# Design review: an antibody Fv against an ArnR1-like winged helix domain

The target was the ArnR1-like winged helix-turn-helix domain-containing protein from Candidatus Aenigmatarchaeota archaeon.

Target sequence: MSRIPKESIYILRKLYTWNRIGNKYINVHYVFRAFPKRLRNKKLFKEWVNELVKLELVLLHKNGECISLNKHKLGEIESLIYS

Starting Fv, numbered sequentially along each chain: VH: QVQLQESGPGLVKPSETLSLTCTVSGGSIIEFGSSLGWIRQPPGKGLEWIGSISEFGVISYNPSLKSRVTISVDTSKNQFSLKMNSMTAADTAVYYCARLDYLDDDEDSEDPIRAFAYWGQGTLVTVSS VL: QSALTQPPSVSGAPGQRVAISCTGSSANIGAGDPVHWYQQLPRTAPKLLIYGNNKRASGVPDRFSGSQSGTSASLVITGLQPEDEADYFCQSFDDSGEDNVFGTGTKVTVL

In silico complex, binder last:
Amino acid sequence: MSRIPKESIYILRKLYTWNRIGNKYINVHYVFRAFPKRLRNKKLFKEWVNELVKLELVLLHKNGECISLNKHKLGEIESLIYS
Amino acid sequence: QVQLQESGPGLVKPSETLSLTCTVSGGSIIEFGSSLGWIRQPPGKGLEWIGSISEFGVISYNPSLKSRVTISVDTSKNQFSLKMNSMTAADTAVYYCARLDYLDDDEDSEDPIRAFAYWGQGTLVTVSS
Amino acid sequence: QSALTQPPSVSGAPGQRVAISCTGSSANIGAGDPVHWYQQLPRTAPKLLIYGNNKRASGVPDRFSGSQSGTSASLVITGLQPEDEADYFCQSFDDSGEDNVFGTGTKVTVL
Repeated sequence: MSRIPKESIYILRKLYTWNRIGNKYINVHYVFRAFPKRLRNKKLFKEWVNELVKLELVLLHKNGECISLNKHKLGEIESLIYS
Repeated sequence: QVQLQESGPGLVKPSETLSLTCTVSGGSIIEFGSSLGWIRQPPGKGLEWIGSISEFGVISYNPSLKSRVTISVDTSKNQFSLKMNSMTAADTAVYYCARLDYLDDDEDSEDPIRAFAYWGQGTLVTVSS
Repeated sequence: QSALTQPPSVSGAPGQRVAISCTGSSANIGAGDPVHWYQQLPRTAPKLLIYGNNKRASGVPDRFSGSQSGTSASLVITGLQPEDEADYFCQSFDDSGEDNVFGTGTKVTVL
């Protein structure tokens, strides 16, 4: 029932464009810094990442400090970022 | 200003369970960019990381302690807790809660670096019959 | 159980230079995980001194400096002062255990 927010799709697009798939993880703070300053909201960003992890589109690494795309969900991810 | 305060019993009997609570003031307990950890120090010895919880709810434990440690958070009370089962004399130590924060606010240049920037005062736990 | 190795103690007279080594492995310092240093004065909690290998925390005098090379790191104190008498711990992240690891600790004595 819930729609994926455009900002969550932006996270997927950044990770995809940066080729952060599977074990090629990146510190989550770098992804936050990639947002335009007017869209940087720490509480919302945390919620968007949590939802993507719950949907298994994003994986957590290094005790939750890093993220990457789930390589087994690339078809679904590509459908979201190109729609 | 973030402050951390440990509380709990100072004396625990062998084989019993230790319960400690860390109360966070001057900020939210779990925010993006922060995580909380428990670290202990036996008298006259070094620091040992017990475990921590990330801002995304990922709980991690020291592999050597993992079988008897549970970490939890109560966001409504701004509290971060530790339970450690089967206590022995070797577990006598000062127990610290600490917060891992990003220390470099320069958004234009630096790799994000986190370190234990905030420490509680510590609480001595003695395991004695 | 992996700990970073430090000498148990070092000493120097006021004004002298002391260095503290921190030896890790290819799974932590050698993997590029940054090294942090903490100062612990007697009967107090540890205090962050150096982070990210070589960056001083707020309020830390410039006589404290850090460096990293290979699988090891070093903390150097120049112009040693009596108030520098404390325990010093390095810390990094270990990729193999996915755990935070502290050094064994070094007591600095000012003669």

All structures and binding outcomes here are predictions, with no experimental measurements behind them.

## CDR-H1 and the target helices

On its own, heavy-chain F32Y was predicted to bind far more tightly than the starting design, which could not be placed reliably on the target. The CDR-H1 tyrosine nestled against the target's helical residues V28, H29, F32, K42 and F45, and hydrogen-bonded to the side chain and backbone of H29. Its hydroxyl plausibly gave the ring a polar anchor in a largely hydrophobic patch. This mutant became the best design so far.

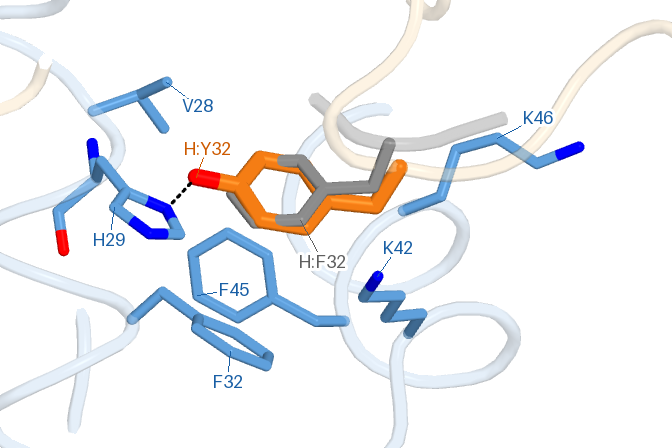
Heavy-chain F32Y beside target V28, H29, F32, K42, F45 and K46, with the old side chain gray, the new one orange and target residues blue. Dashes in these pictures mark polar contacts in a single prediction; the text counts only contacts that most of the models share.

Under heavy-chain Y32D with light-chain D95L, the modelled interface became far weaker, and the pair was dropped. No dependable pose remained. The CDR-L3 aspartate had only grazed target K62, so putting a small charged group in place of the well-packed tyrosine was the likelier cause.

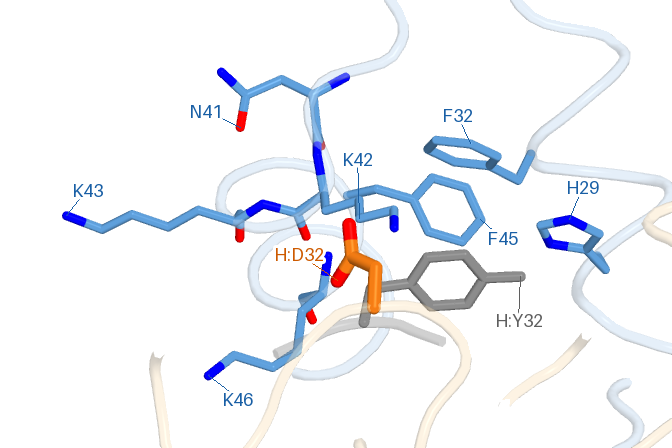
Heavy-chain Y32D, overlaid on the earlier pose, near target H29, F32, K42 and F45.

## CDR-H3 and target N27 to R33

Heavy-chain D108G/P112A altered CDR-H3, and predicted binding was impaired. Glycine gave up the aspartate's marginal contact with target R33 and R40. Alanine kept the proline's contacts with target N27, H29 and Y30 but not R33, and heavy-chain D111 lost its hydrogen bond to target Y30. Either substitution could have loosened the loop, and neither was kept.

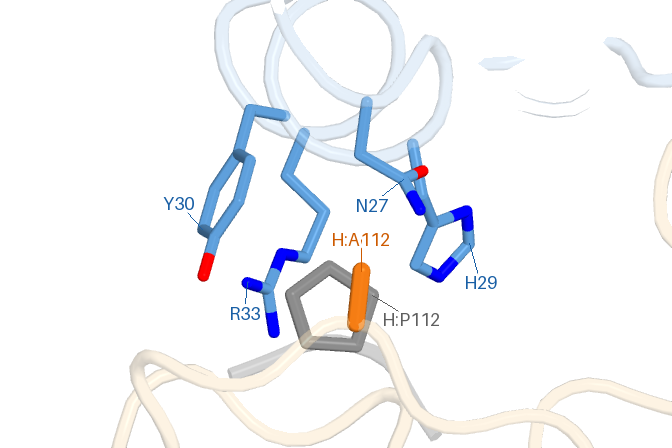
Heavy-chain P112A beside target N27, H29, Y30 and R33.

The heavy-chain S54D/Y102H mutant was expected to bind far less tightly than the best design so far and was discarded. Heavy-chain Y102 had hydrogen-bonded to target N27 and leaned on H29, while S54 in CDR-H2 had brushed target N63 and G64. With no credible pose for the mutant, the damage could not be traced to either change.

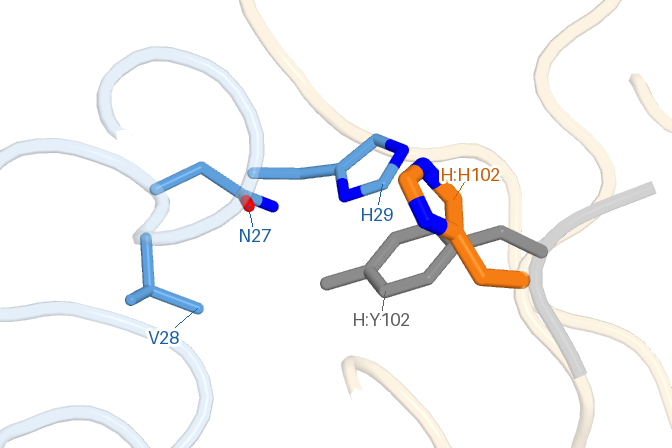
Heavy-chain Y102H, overlaid on the earlier pose, near target N27, V28 and H29.

With heavy-chain Y102I/P112V, the computed interface became far weaker. Isoleucine still met target H29 but could not hydrogen-bond to N27, and valine lacked the proline's contacts with target Y30 and R33. Polar contacts shifted elsewhere, including a new salt bridge from heavy-chain E110 to target R20, but these apparently did not compensate. The design kept only heavy-chain F32Y.

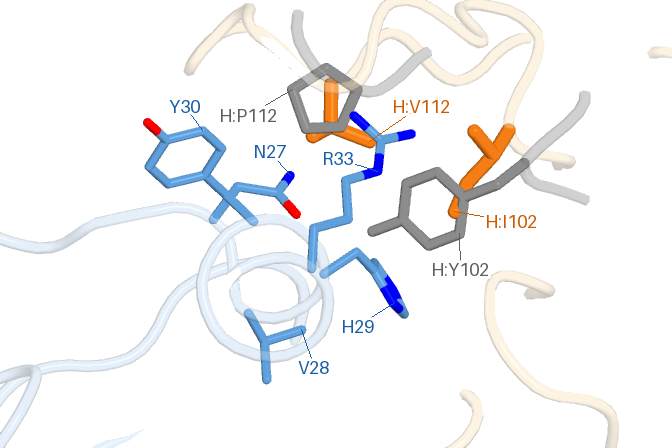
Heavy-chain Y102I/P112V beside target N27, V28, H29, Y30 and R33.

## The target loop from K62 to E65

The binder next received heavy-chain S60Y/L100K, and predicted binding was enhanced. In CDR-H2, tyrosine stayed against target N63 and exchanged the serine's hydrogen bond there for one to the backbone of target G64. In CDR-H3, lysine formed a salt bridge with target E65, which leucine had scarcely reached. Charge pairing and the larger ring may both have helped, and both were carried forward.

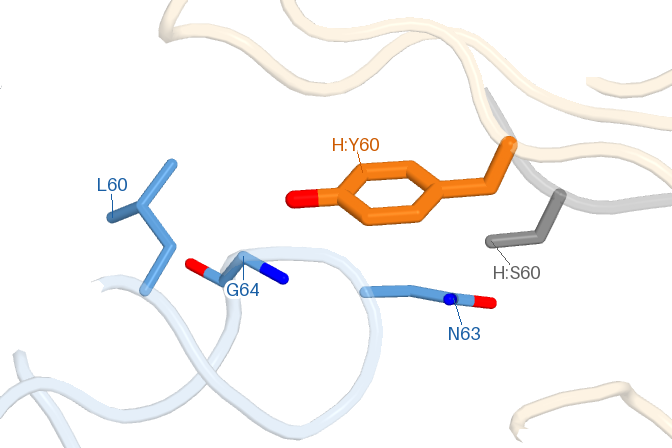
Heavy-chain S60Y beside target L60, N63 and G64.

Heavy-chain E55Q/R114M was predicted to bind more tightly than the best design so far, and replaced it. Whereas the CDR-H2 glutamate had rested against target K46, glutamine hydrogen-bonded to the backbone of target G64. Methionine lay against target E65, as arginine had. An amide can donate a hydrogen bond where a carboxylate cannot, and removing arginine may have eased charge crowding near heavy-chain K100, but neither effect was isolated.

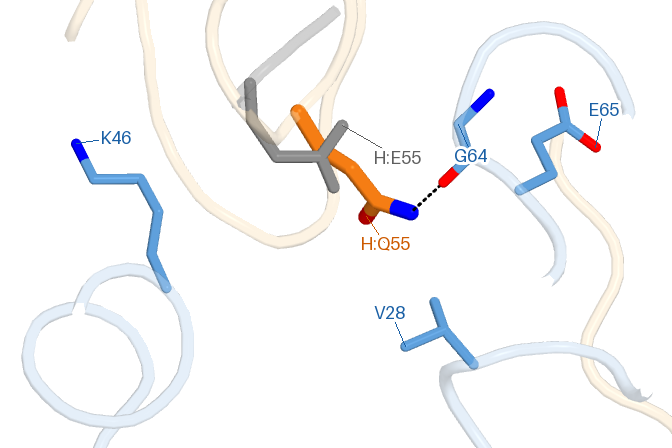
Heavy-chain E55Q beside target V28, K46, G64 and E65.

## Contacts across the helices and loops

Under heavy-chain Y32I/D108S, the modelled interface became far weaker. Isoleucine touched target K42, F45 and K46 but abandoned V28, H29 and F32. In the best design so far, heavy-chain D108 had held target R33 through packing and a backbone hydrogen bond, and formed a salt bridge with R40. Serine only skimmed R33. Both losses could have mattered, and the mutant was set aside.

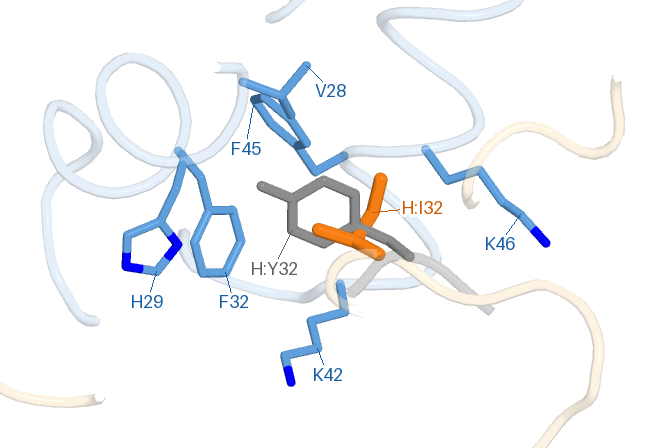
Heavy-chain Y32I beside target V28, H29, F32, K42, F45 and K46.

Heavy-chain Y60S/M114R restored the starting residues at those positions, and predicted binding was impaired. Serine hydrogen-bonded to target N63 in place of the ring's packing. Arginine formed a salt bridge with target E65, but heavy-chain K100 lost its own, suggesting that they competed. Heavy-chain Y102 also lost its bond to target N27. The reversions were not adopted.

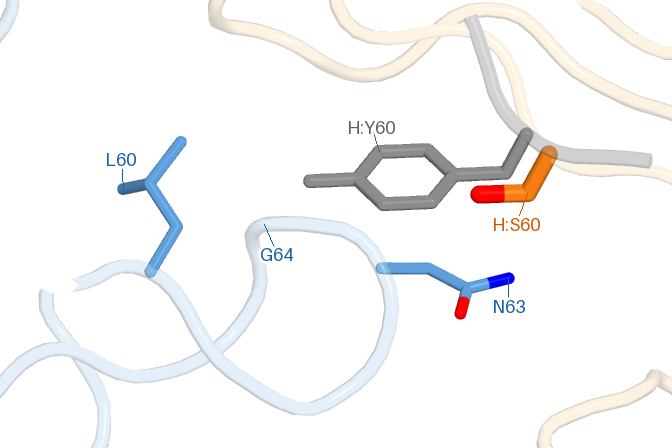
Heavy-chain Y60S beside target L60, N63 and G64.

The light-chain D33E/D95N mutant was expected to bind about as tightly as the best design so far, which was retained. Both aspartates had formed salt bridges with target K62. The longer glutamate in CDR-L1 preserved its bridge and added packing, while the neutral asparagine in CDR-L3 only brushed target Y25 and K62. Gain and loss may have cancelled.

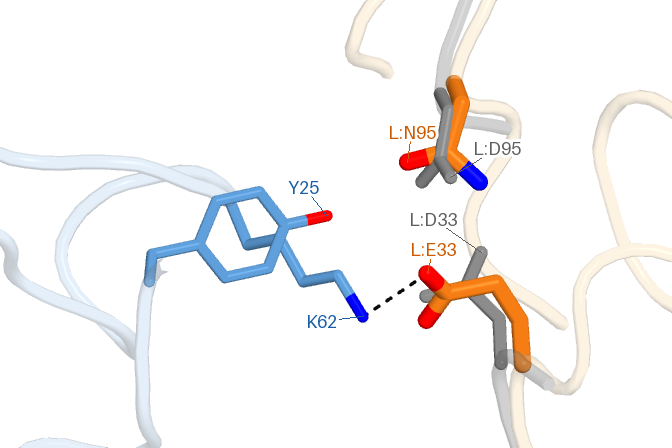
Light-chain D33E/D95N beside target Y25 and K62.

With heavy-chain Y32L alone, the computed interface became weaker, so tyrosine stayed. Leucine still covered target H29, F32, K42 and F45, but missed V28 and offered no hydrogen bond to H29. Hydrophobic bulk appeared to supply only part of what this patch favored.

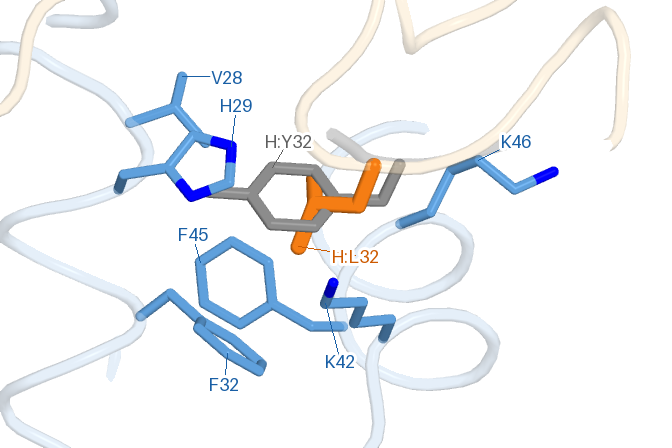
Heavy-chain Y32L beside target V28, H29, F32, K42, F45 and K46.

Heavy-chain Y32F/Y60S followed, bringing a large impairment in predicted binding, and was rejected. Phenylalanine preserved the ring's packing but lost the hydrogen bond to target H29, while serine again traded packing for a bond to target N63. Together with the first mutant, this pointed to the hydroxyl of heavy-chain Y32, although the serine may have shared the blame.

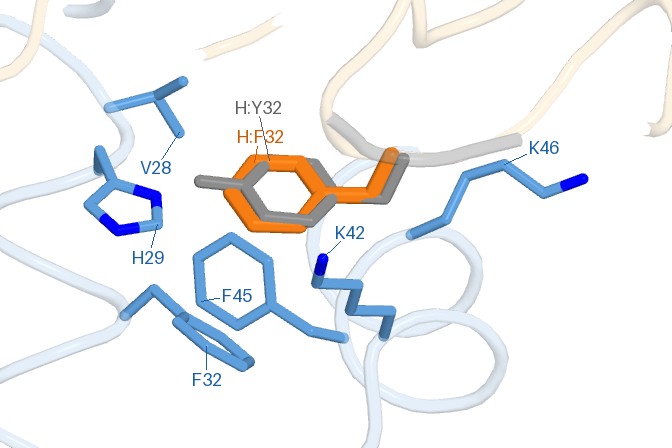
Heavy-chain Y32F beside target V28, H29, F32, K42, F45 and K46.

## The acidic stretch of CDR-H3

Taken alone, heavy-chain D111E was predicted to bind about as tightly as the best design so far and was not kept. The longer glutamate lost the aspartate's hydrogen bond to target Y30 and made only glancing contact, suggesting that this bond contributed little.

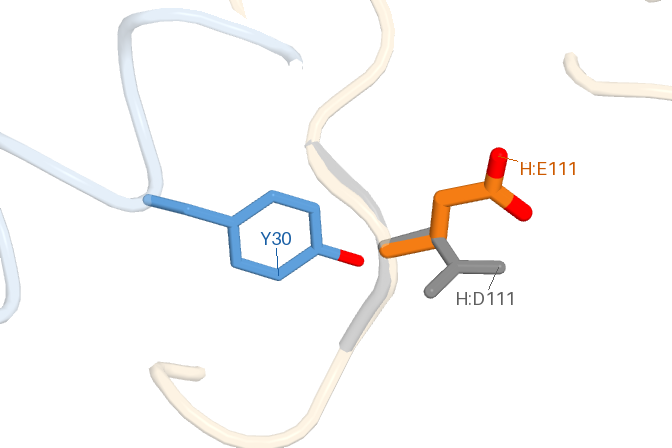
Heavy-chain D111E beside target Y30.

Under heavy-chain E107Q, the modelled interface became neither appreciably stronger nor weaker, and glutamate stayed. The hydrogen bond to target R33 came from the binder's backbone and survived, which probably explained why the side-chain charge was dispensable.

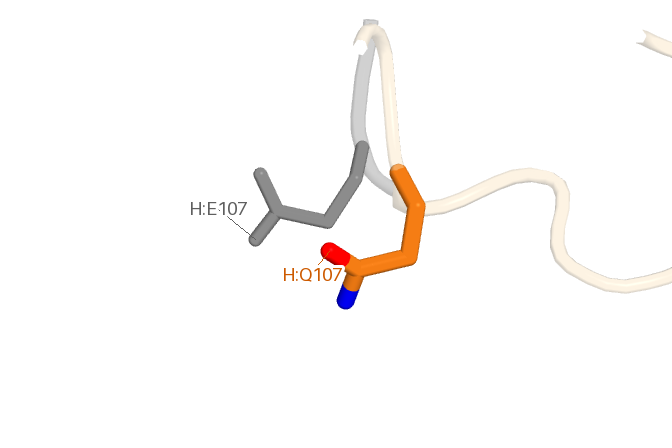
Heavy-chain E107Q, with no target residue close enough to be drawn.

## Aromatic residues across the interface

The binder was changed by heavy-chain Y32H/P112L, and predicted binding fell sharply. Histidine retained the tyrosine's contacts and added a backbone hydrogen bond with target K42. Leucine kept a backbone bond to target N27 but no longer packed there. These modest changes did not explain so large a drop, though losing proline's rigidity may have contributed. Neither substitution was kept.

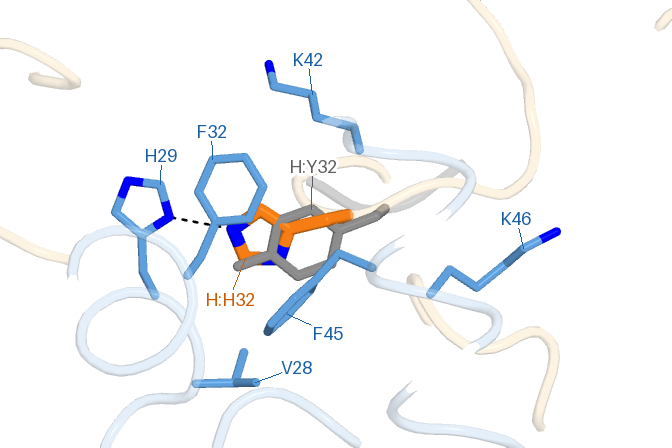
Heavy-chain Y32H beside target V28, H29, F32, K42, F45 and K46.

The heavy-chain Y32D/F56L mutant was expected to bind far less tightly than the best design so far and was discarded. As with the earlier aspartate at this position, no reliable pose emerged, consistent with a penalty for burying charge. The CDR-H2 phenylalanine had spanned target V28, K46, V49, N50 and L60, so shrinking it may have added to the cost.

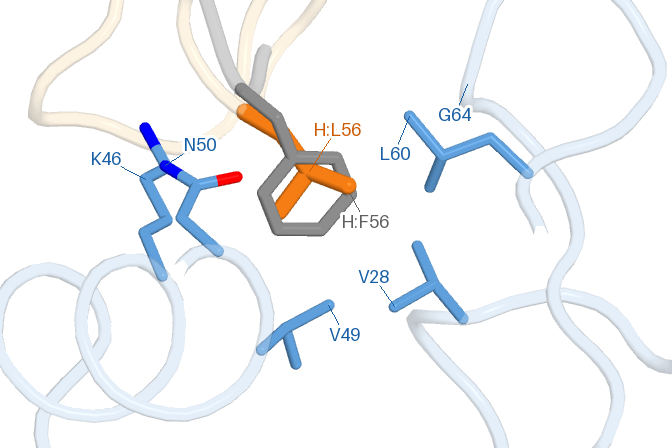
Heavy-chain F56L, overlaid on the earlier pose, near target V28, K46, V49, N50 and L60.

With heavy-chain Y60S and light-chain F93Y, the computed interface became weaker, and the pair was dropped. Serine again hydrogen-bonded to target N63, while the new CDR-L3 tyrosine kept the phenylalanine's contact with target K62 but not N63. Losing aromatic packing around that asparagine was a plausible cause.

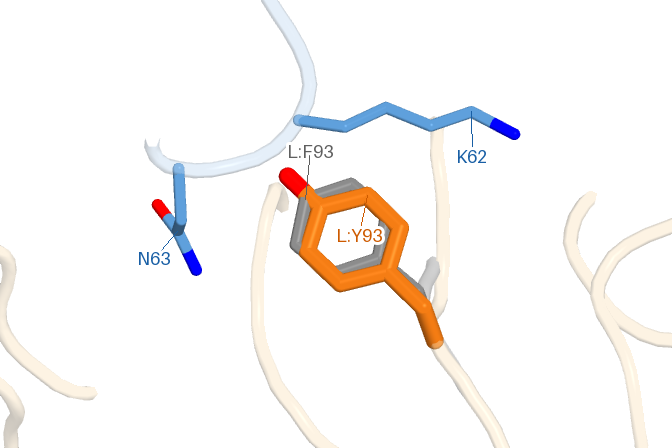
Light-chain F93Y beside target K62 and N63.

## The whole interface

The best design overall carried heavy-chain F32Y/E55Q/S60Y/L100K/R114M and an unchanged light chain. It had a confidently modelled interface and was predicted to bind far better than the start.

Final sequence: VH: QVQLQESGPGLVKPSETLSLTCTVSGGSIIEYGSSLGWIRQPPGKGLEWIGSISQFGVIYYNPSLKSRVTISVDTSKNQFSLKMNSMTAADTAVYYCARKDYLDDDEDSEDPIMAFAYWGQGTLVTVSS VL: QSALTQPPSVSGAPGQRVAISCTGSSANIGAGDPVHWYQQLPRTAPKLLIYGNNKRASGVPDRFSGSQSGTSASLVITGLQPEDEADYFCQSFDDSGEDNVFGTGTKVTVL

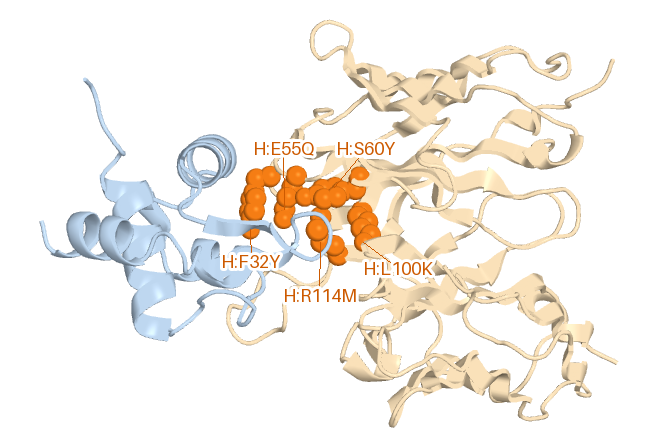
The final complex, with the target pale blue, the binder pale orange and side chains that differ from the start as orange spheres.

Above all, the predictions favored tyrosine at heavy-chain 32, combining a ring against the target helices with a hydrogen bond to target H29. Phenylalanine and leucine were poorer in direct comparisons, and every paired mutant that replaced this tyrosine fared far worse. They also favored keeping the aromatic heavy-chain F56 against target V28, V49 and L60, and the hydrogen-bonding heavy-chain Y102 and rigid P112 near target N27, although these positions were changed only in pairs.

Along the target's K62 to E65 loop, the favored arrangement placed aromatic heavy-chain Y60 and light-chain F93 against N63, the heavy-chain Q55 amide at G64, and positive heavy-chain K100 with neutral M114 at E65. Light-chain carboxylates met target K62, and heavy-chain D108 engaged target R33 and R40. This evidence also came from paired substitutions.

Conservative changes were tolerated without predicted gain at heavy-chain 107 and 111, and jointly at light-chain 33 and 95. The predictions argued against putting aspartate at heavy-chain 32, replacing heavy-chain P112, or trading aromatic packing for a small polar side chain, even one that made a hydrogen bond.